A nanobody against the MGS-like domain of carbamoyl phosphate synthase

The starting design is a 112-residue nanobody set against the MGS-like domain of the carbamoyl phosphate synthase large chain from Macrococcus caseolyticus. All structures and binding effects described here are computed, not measured.

Target sequence: LQVKDHGTVLITVADKDKAEALGLAKRFHEVGYRIMATSGTAKLLKENDIPVVEVSKIGNEFNLLDVIRDGHVQIVINTMTKGKQIERDGFQIRRDSVDNGVPCLTSLDTARALLEVIESMTFNMNQM

Starting nanobody: EVQLVESGGGLVQAGGSLRLSCVASGITISNNWLAWYRQPPGNERDWVATIFLGLASYADSVKGRFTVSRDNAKNTLYLQMNSLEPEDTATYYCWDEDSRIWGQGTLVTVSS

This is the structural model for those sequences.
Amino acid sequence: LQVKDHGTVLITVADKDKAEALGLAKRFHEVGYRIMATSGTAKLLKENDIPVVEVSKIGNEFNLLDVIRDGHVQIVINTMTKGKQIERDGFQIRRDSVDNGVPCLTSLDTARALLEVIESMTFNMNQM
Amino acid sequence: EVQLVESGGGLVQAGGSLRLSCVASGITISNNWLAWYRQPPGNERDWVATIFLGLASYADSVKGRFTVSRDNAKNTLYLQMNSLEPEDTATYYCWDEDSRIWGQGTLVTVSS
């Protein structure tokens, strides 16, 4: 698992997870990460004045799979939601992430743990 | 060595339009994460718009009125501002997230 101290995080999470994801997004932004998100998550971030680039869901032209495949994303946060189509979308996201060497985190607890590592790296560089 | 220089600000009547430019030197900005921010008088700097690749996002207060774009040949970021309102009065700054450099700002005043 390769952890970088900067880059772009793609956030696409279930509705129940959006409030917690906002908190994580603020912390990612504070350490210098750029944020991409799907429509519902992007709307919440914009409402809270967090710079975000909205990406389309799977099925639209130039969607989140395209930004993963093109190498523009360093971390993917995708939480599970129920439903056959949502599970198929999640599989595609995870597969494309693996194929492109991008960590795909499927729980917010895991995302928080990774963020804490990134924050530690940023703090140590500033101390040097 | 790396500089971002904004221009195009000025006085405009409500309902009018302006186009702001941000010319980069010392770096190529074609694939960078670029943004416009604005600082209204006596207030904090607020996010306005971001462009990354061909994807643009806007703060709710400017959506539908402002358009961010980039001209790679001129190494320049633009902000087209239409249907301007007095509350759009601010100093506008360009920001390059990749190099973490701000421009000097350009003042936009919208009178009623």
């Amino acid at each position: 698992l390769q952890v970088k101290d900067h880059g772009t995080v793609l956030i696409t999470v279930a509705d129940k997870d959006k409030a917690e994801a906002l908190g994580l997004a603020k912390r990612f932004h504070e350490v210098g990460y750029r944020i991409m998100a799907t429509s519902g998550t992007a709307k919440l971030l914009k409402e809270n004045d967090i710079p975000v680039v909205e990406v389309s869901k799977i099925g639209n032209e130039f969607n989140l799979l395209d930004v993963i495949r093109d190498g523009h994303v360093q971390i993917v946060i995708n939480t599970m939601t129920k439903g056959k189509q949502i599970e198929r979308d999640g599989f595609q996201i995870r597969r494309d992430s693996v194929d492109n060497g991008v960590p795909c985190l499927t729980s917010l607890d895991t995302a928080r743990a990774l963020l804490e590592v990134i924050e530690s790296m940023t703090f140590n560089m500033n101390q040097m | 060595e790396v500089q971002l220089v904004e221009s195009g600000g000025g006085l405009v009547q409500a309902g009018g339009s302006l186009r702001l430019s941000c010319v980069a030197s010392g770096i190529t900005i074609s694939n960078n994460w670029l943004a416009w921010y604005r600082q209204p008088p006596g207030n904090e700097r607020d996010w306005v718009a971001t462009i990354f690749l061909g994807l643009a996002s806007y703060a709710d207060s400017v959506k539908g009125r402002f358009t961010v774009s980039r001209d790679n040949a001129k190494n320049t970021l633009y902000l087209q501002m239409n249907s301007l309102e007095p509350e759009d009065t601010a100093t506008y700054y360009c920001w390059d997230e990749d190099s973490r450099i701000w421009g000097q700002g350009t003042l936009v005043t919208v009178s009623s």

Numbering runs sequentially along each chain, without an antibody scheme. The binder's Trp33, in CDR1, lies across target Arg34, Ile35, Met36 and Val53. In CDR2, Thr50 and Leu55 also meet target Val53, Phe52 and Leu53 reach target His72, and Ser57 hydrogen-bonds to the target's backbone. Framework Trp47 rests on target Lys46 and Pro51, while Asp98 in CDR3 forms a salt bridge with target Arg34. Each variant is built from and compared with the reference, the best design so far.

L53T/R100H weakens predicted binding. In the reference, Leu53 rests against target His72, and Arg100 in CDR3 only grazes target Val31 and Gly32. The variant cannot be placed reliably on the target, so its contacts are unknown, and either mutation could be responsible.

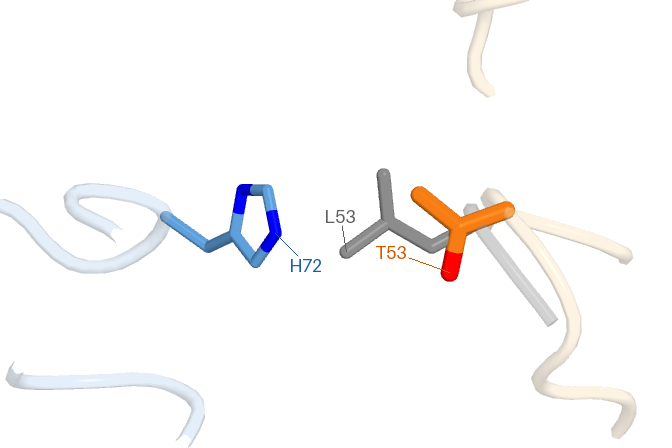
L53T beside target His72, with the old side chain in gray, the new one in orange and the target in blue. The close-ups each come from a single predicted structure, whose polar contacts are dashed; a bond that most other predictions lack is treated as absent in the text.

With F52L/S57F, predicted affinity falls sharply. The binder gives up a ring against target Met36 and His72, and replaces the serine that bonds to the backbone of target Val52 and Glu54. No dependable pose emerges; lost packing and crowding of that backbone are both plausible causes.

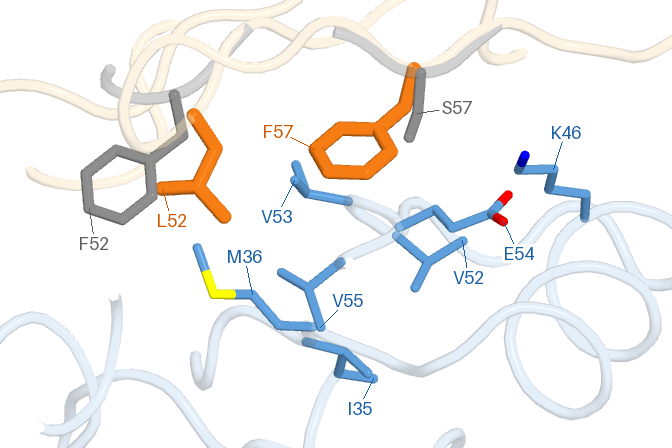
F52L/S57F overlaid on the reference pose, near target Met36, Lys46 and Val52 to Val55.

S57K alone has a strongly negative predicted effect. Its binding geometry is uncertain, but lysine would put a long, positive side chain where serine fits against the target backbone, possibly drawing repulsion from target Lys46.

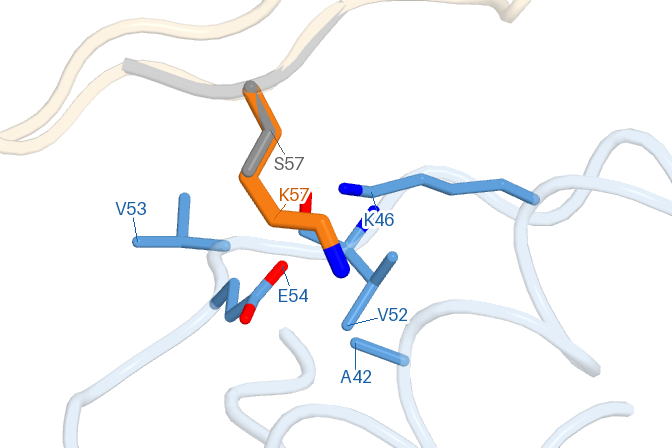
S57K overlaid on the reference pose, near target Lys46, Val52 and Glu54.

L53V is expected to hurt. The model finds no convincing placement for it. Valine is shorter than leucine and branches closer to the backbone, as threonine does, so it may struggle to reach target His72.

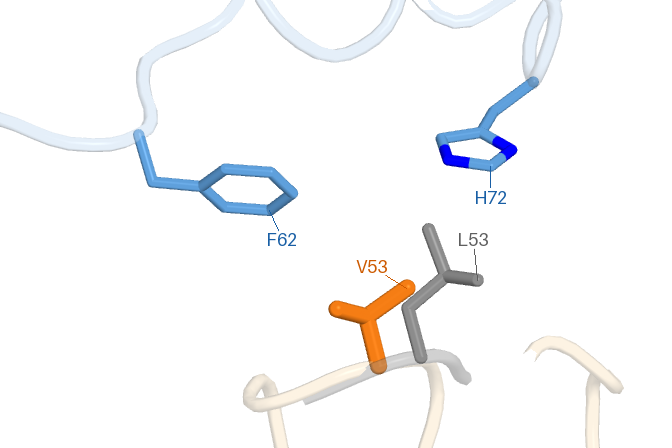
L53V with target Phe62 and His72.

Predicted binding is weaker for D98E/R100S. Glutamate lengthens the acid paired with target Arg34, while serine removes a positive side chain near target Val31 and Gly32. With no trustworthy pose, the contacts cannot explain the loss.

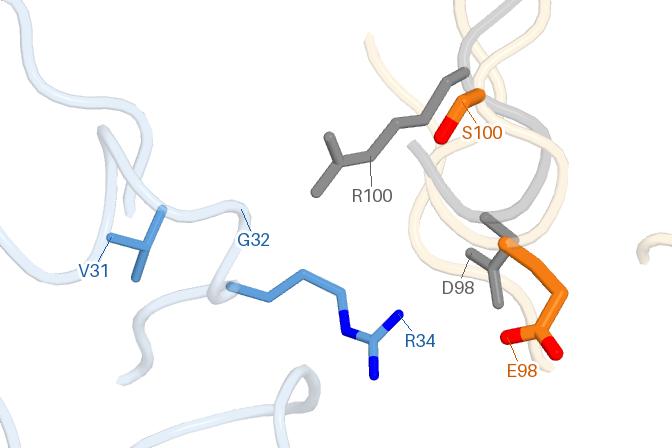
D98E/R100S with target Val31, Gly32 and Arg34.

L53Y/S57D raises predicted affinity and becomes the reference. Binder Tyr53 keeps the contact with target His72. Binder Asp57 retains a hydrogen bond to the backbone of target Glu54, packs against target Val53 and adds a salt bridge to Lys46 on a target helix. That pairing may outweigh the nearby negative charge of Glu54, although the two mutations are not separated. Elsewhere, binder Glu97 gains a hydrogen bond to target His29, and Leu55 takes over from Trp33 against target Met36.

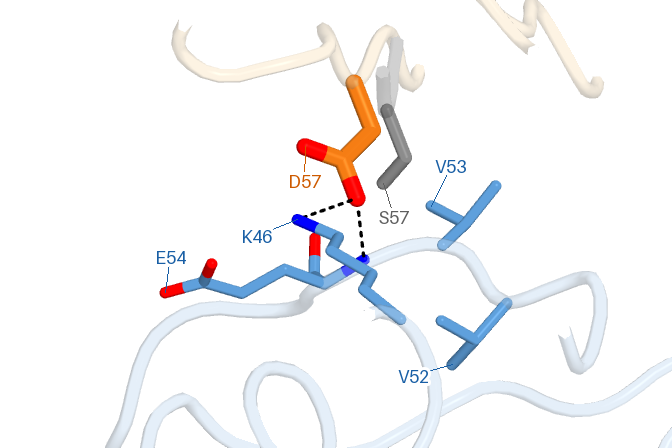
S57D with target Lys46, Val52, Val53 and Glu54.

T50A makes predicted binding much weaker, leaving no reliable pose. Binder Thr50 sits against target Val53, and trimming its methyl and hydroxyl groups may leave a gap in the middle of the interface.

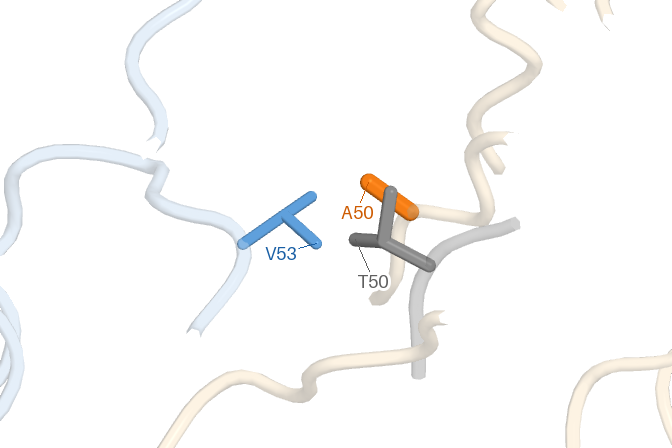
T50A with target Val53.

For G54Y/A56Q, the predicted effect is strongly positive, and both mutations are carried forward. Neither original CDR2 residue makes a lasting target contact. The new Tyr54 lies against target Phe62, Val67 and His72, and hydrogen-bonds to target Asp70 and the backbone of Asp66 and Val67. A ring tipped with a hydroxyl suits this partly nonpolar, partly polar site. Binder Gln56 finds no steady partner, so tyrosine is the likelier contributor, though it is not tested alone.

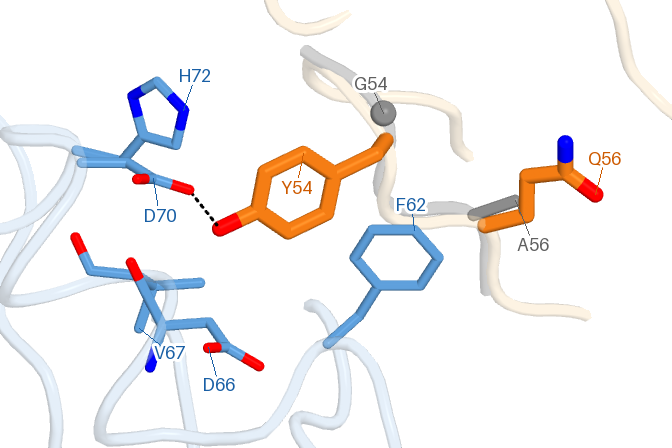
G54Y/A56Q with target Phe62, Asp66, Val67, Asp70 and His72.

F52N/Y54W is expected to hurt badly. Polar asparagine replaces the ring now lying on target Arg34 and Met36, and tryptophan brings extra bulk without a hydroxyl to the site by target Val67. Either could account for the lack of a credible pose.

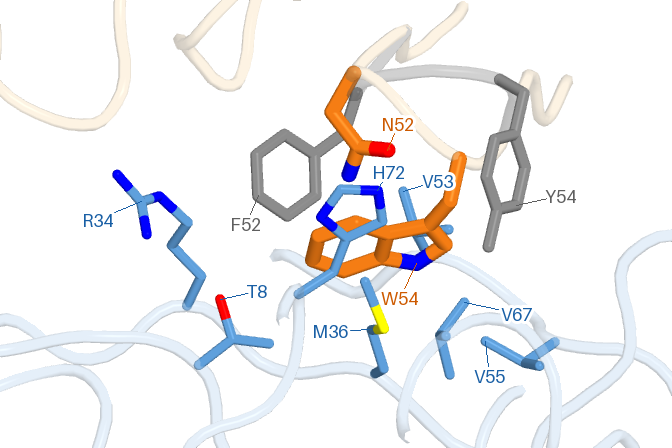
F52N/Y54W overlaid on the reference pose, near target Arg34, Met36, Val67 and His72.

Predicted affinity falls with T50S/Y53H. Lacking threonine's methyl group, binder Ser50 only brushes target Val53, whereas His53 still meets target His72. Looser packing at position 50 would agree with the alanine result, but the histidine may also contribute.

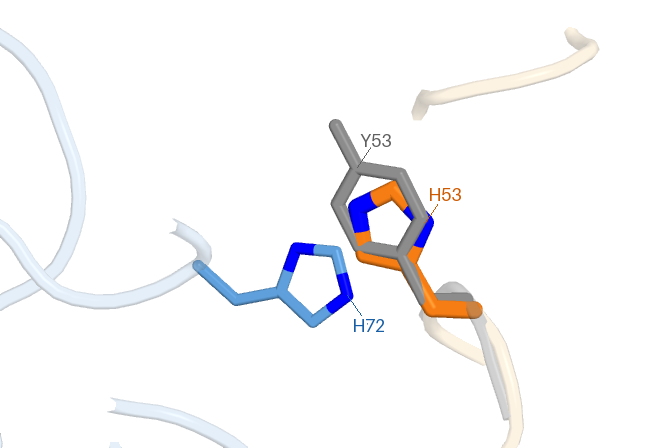
Y53H with target His72.

Y54K leaves predicted binding about the same, and the reference keeps tyrosine. Lysine retains only the contact with target Phe62, but neighboring binder Tyr53 picks up packing against target Phe62 and Asp70 and a hydrogen bond to the latter. This apparent compensation suggests that the site can be served in more than one way.

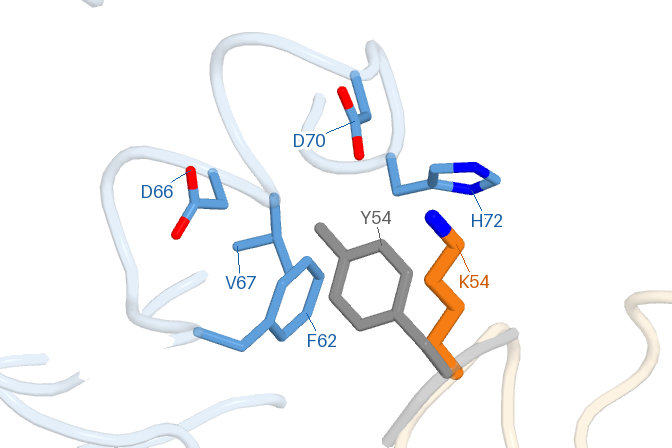
Y54K with target Phe62, Asp66, Val67, Asp70 and His72.

L55R brings a large fall in predicted affinity. Binder Leu55 covers target Met36 and Val53, a nonpolar patch where burying a charge is probably costly. The arginine variant has no well-defined placement.

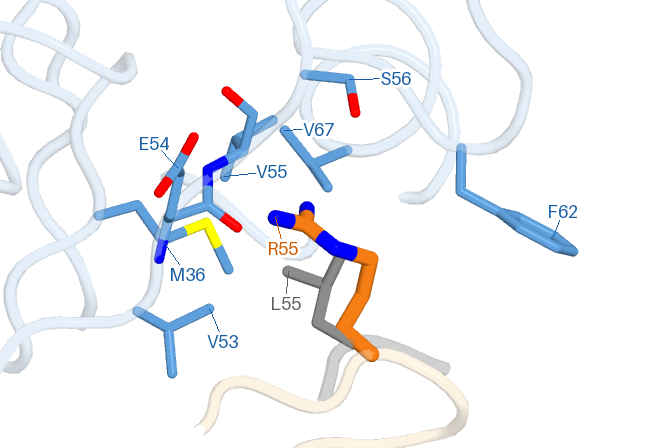
L55R overlaid on the reference pose, near target Met36, Val53, Val55 and Phe62.

The predicted effect of Y53F/D57G is strongly negative. Binder Phe53 still meets target His72, but Gly57 loses the salt bridge to target Lys46 and the bond to the backbone of target Glu54. The nanobody shifts, and its Trp47 also leaves Lys46. Losing the aspartate seems the likelier cause, although the tyrosine hydroxyl goes too.

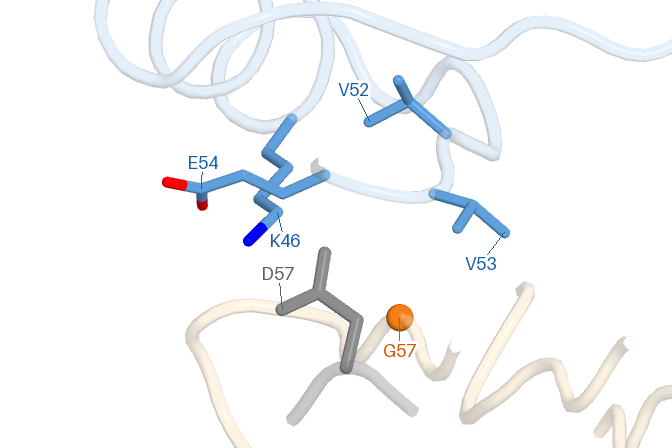
D57G with target Lys46, Val52, Val53 and Glu54.

F52L/Y54S gives weaker predicted binding. Binder Leu52 keeps contact with target Arg34 and Met36 and adds Val53, but Ser54 holds none of tyrosine's partners, and Thr50 loses target Val53. New hydrogen bonds from binder Asn31 and Tyr53 to target Arg34 apparently do not make up the difference.

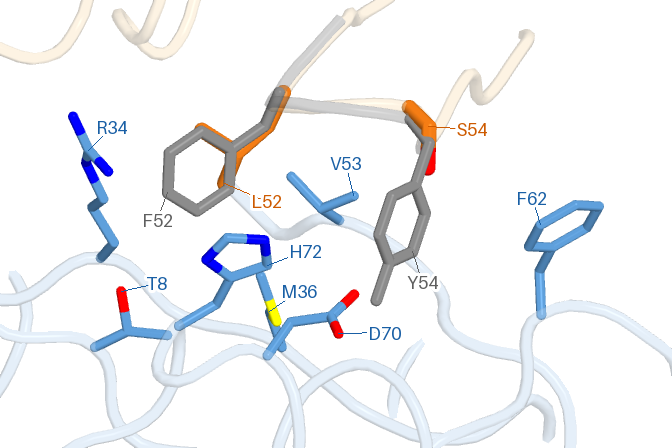
F52L/Y54S with target Arg34, Met36, Val53, Phe62, Asp70 and His72.

W33F is expected to help, and it joins the reference. The smaller ring gives up target Ile35 but keeps Arg34, Pro51, Val52 and Val53. Meanwhile, binder Phe52 gains target Thr8 and Val53, and Asp57 packs against target Glu54. Less bulk in CDR1 may let CDR2 settle closer.

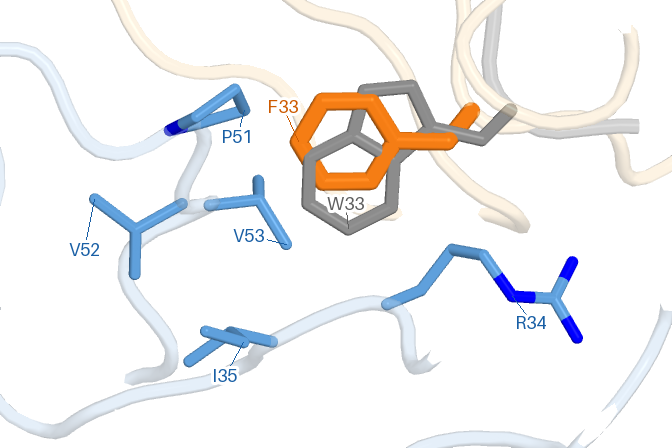
W33F with target Arg34, Ile35, Pro51, Val52 and Val53.

Predicted affinity is essentially unchanged by Q56T/D98E, which is not kept. Either residue at binder position 56 merely skims target Val53, and either acid at 98 forms the salt bridge with target Arg34.

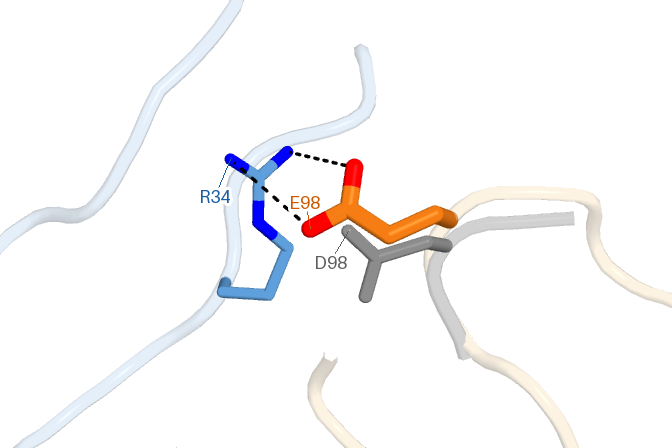
D98E with target Arg34.

With T50W, predicted binding is far weaker and the pose is unresolved. The space that threonine fills against target Val53 is probably too tight for an indole ring. Together with the smaller replacements, this suggests a narrow size preference.

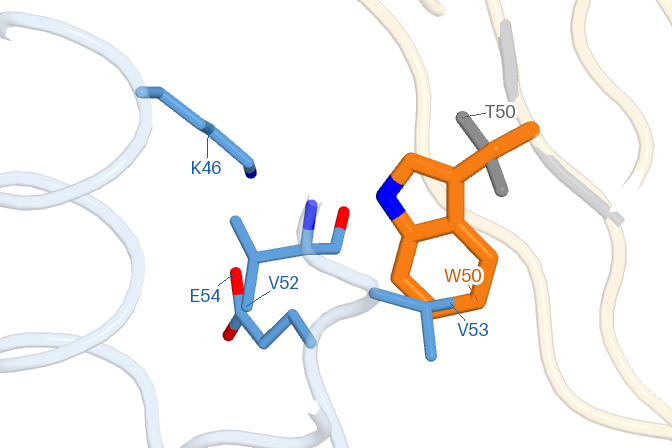
T50W overlaid on the reference pose, near target Lys46 and Val52 to Glu54.

F33E/F52I lowers predicted affinity steeply. It removes both binder rings that cover target Arg34 and Val53, and no reliable complex is modelled. Glutamate may be ill suited to the nonpolar stretch from target Pro51 to Val53, while isoleucine lacks phenylalanine's flat face.

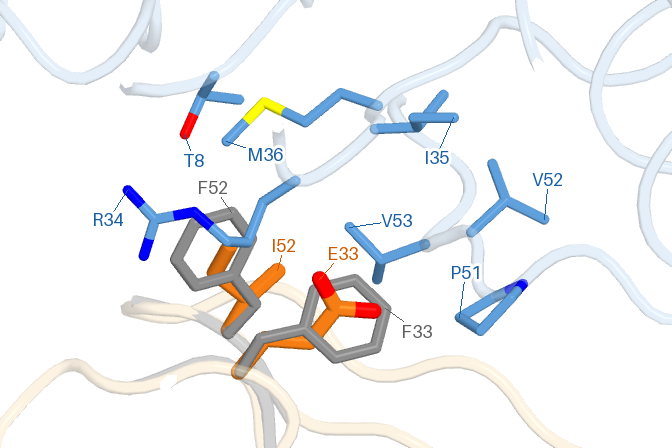
F33E/F52I overlaid on the reference pose, near target Thr8, Arg34, Met36 and Pro51 to Val53.

F52T has a large negative effect on predicted binding. Phenylalanine spans target Thr8, Arg34, Met36 and Val53, whereas threonine reaches only Val53. Binder Phe33 also loses target Pro51, and Tyr54 loses its bond to the backbone of target Asp66, suggesting that the ring helps seat its neighbors.

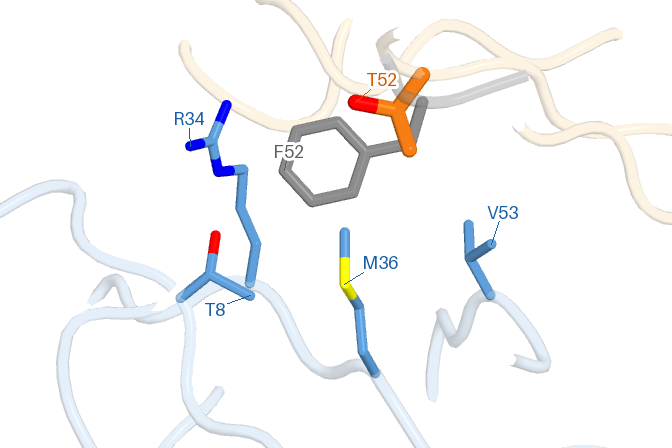
F52T with target Thr8, Arg34, Met36 and Val53.

The best design overall carries W33F/L53Y/G54Y/A56Q/S57D. Its interface is modelled with confidence, and its predicted binding is much stronger than that of the starting design.

Final nanobody: EVQLVESGGGLVQAGGSLRLSCVASGITISNNFLAWYRQPPGNERDWVATIFYYLQDYADSVKGRFTVSRDNAKNTLYLQMNSLEPEDTATYYCWDEDSRIWGQGTLVTVSS

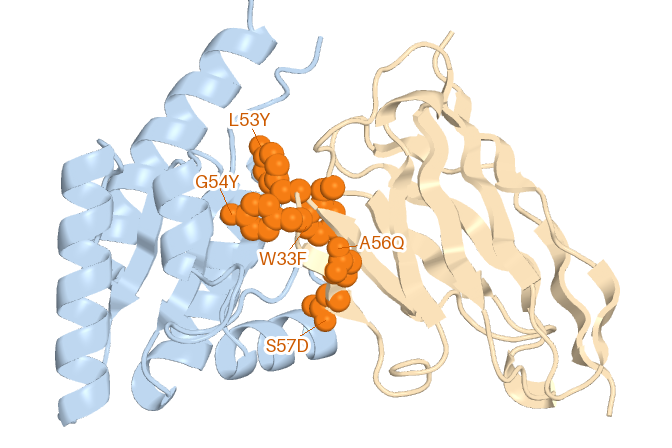
The final complex, with the target in pale blue, the binder in pale orange and the side chains that differ from the start as orange spheres.

Against this target, the predictions favor a closely fitted, largely nonpolar cover for its Arg34, Met36 and Val53: phenylalanines at binder positions 33 and 52, threonine at 50 and leucine at 55. Beside that core, they favor tyrosine at 53 against target His72, and tyrosine at 54 toward target Phe62 and Asp70, with lysine at 54 doing about as well. Acidic binder residues meet the target's positive charges, with aspartate at 57 for Lys46 and either aspartate or glutamate at 98 for Arg34. The predictions argue against shrinking or greatly enlarging binder position 50, small polar residues at 52, short branched ones at 53, arginine at 55 and lysine at 57. Glutamate at 33 and glycine or phenylalanine at 57 also look unfavorable, though each appears only alongside another mutation.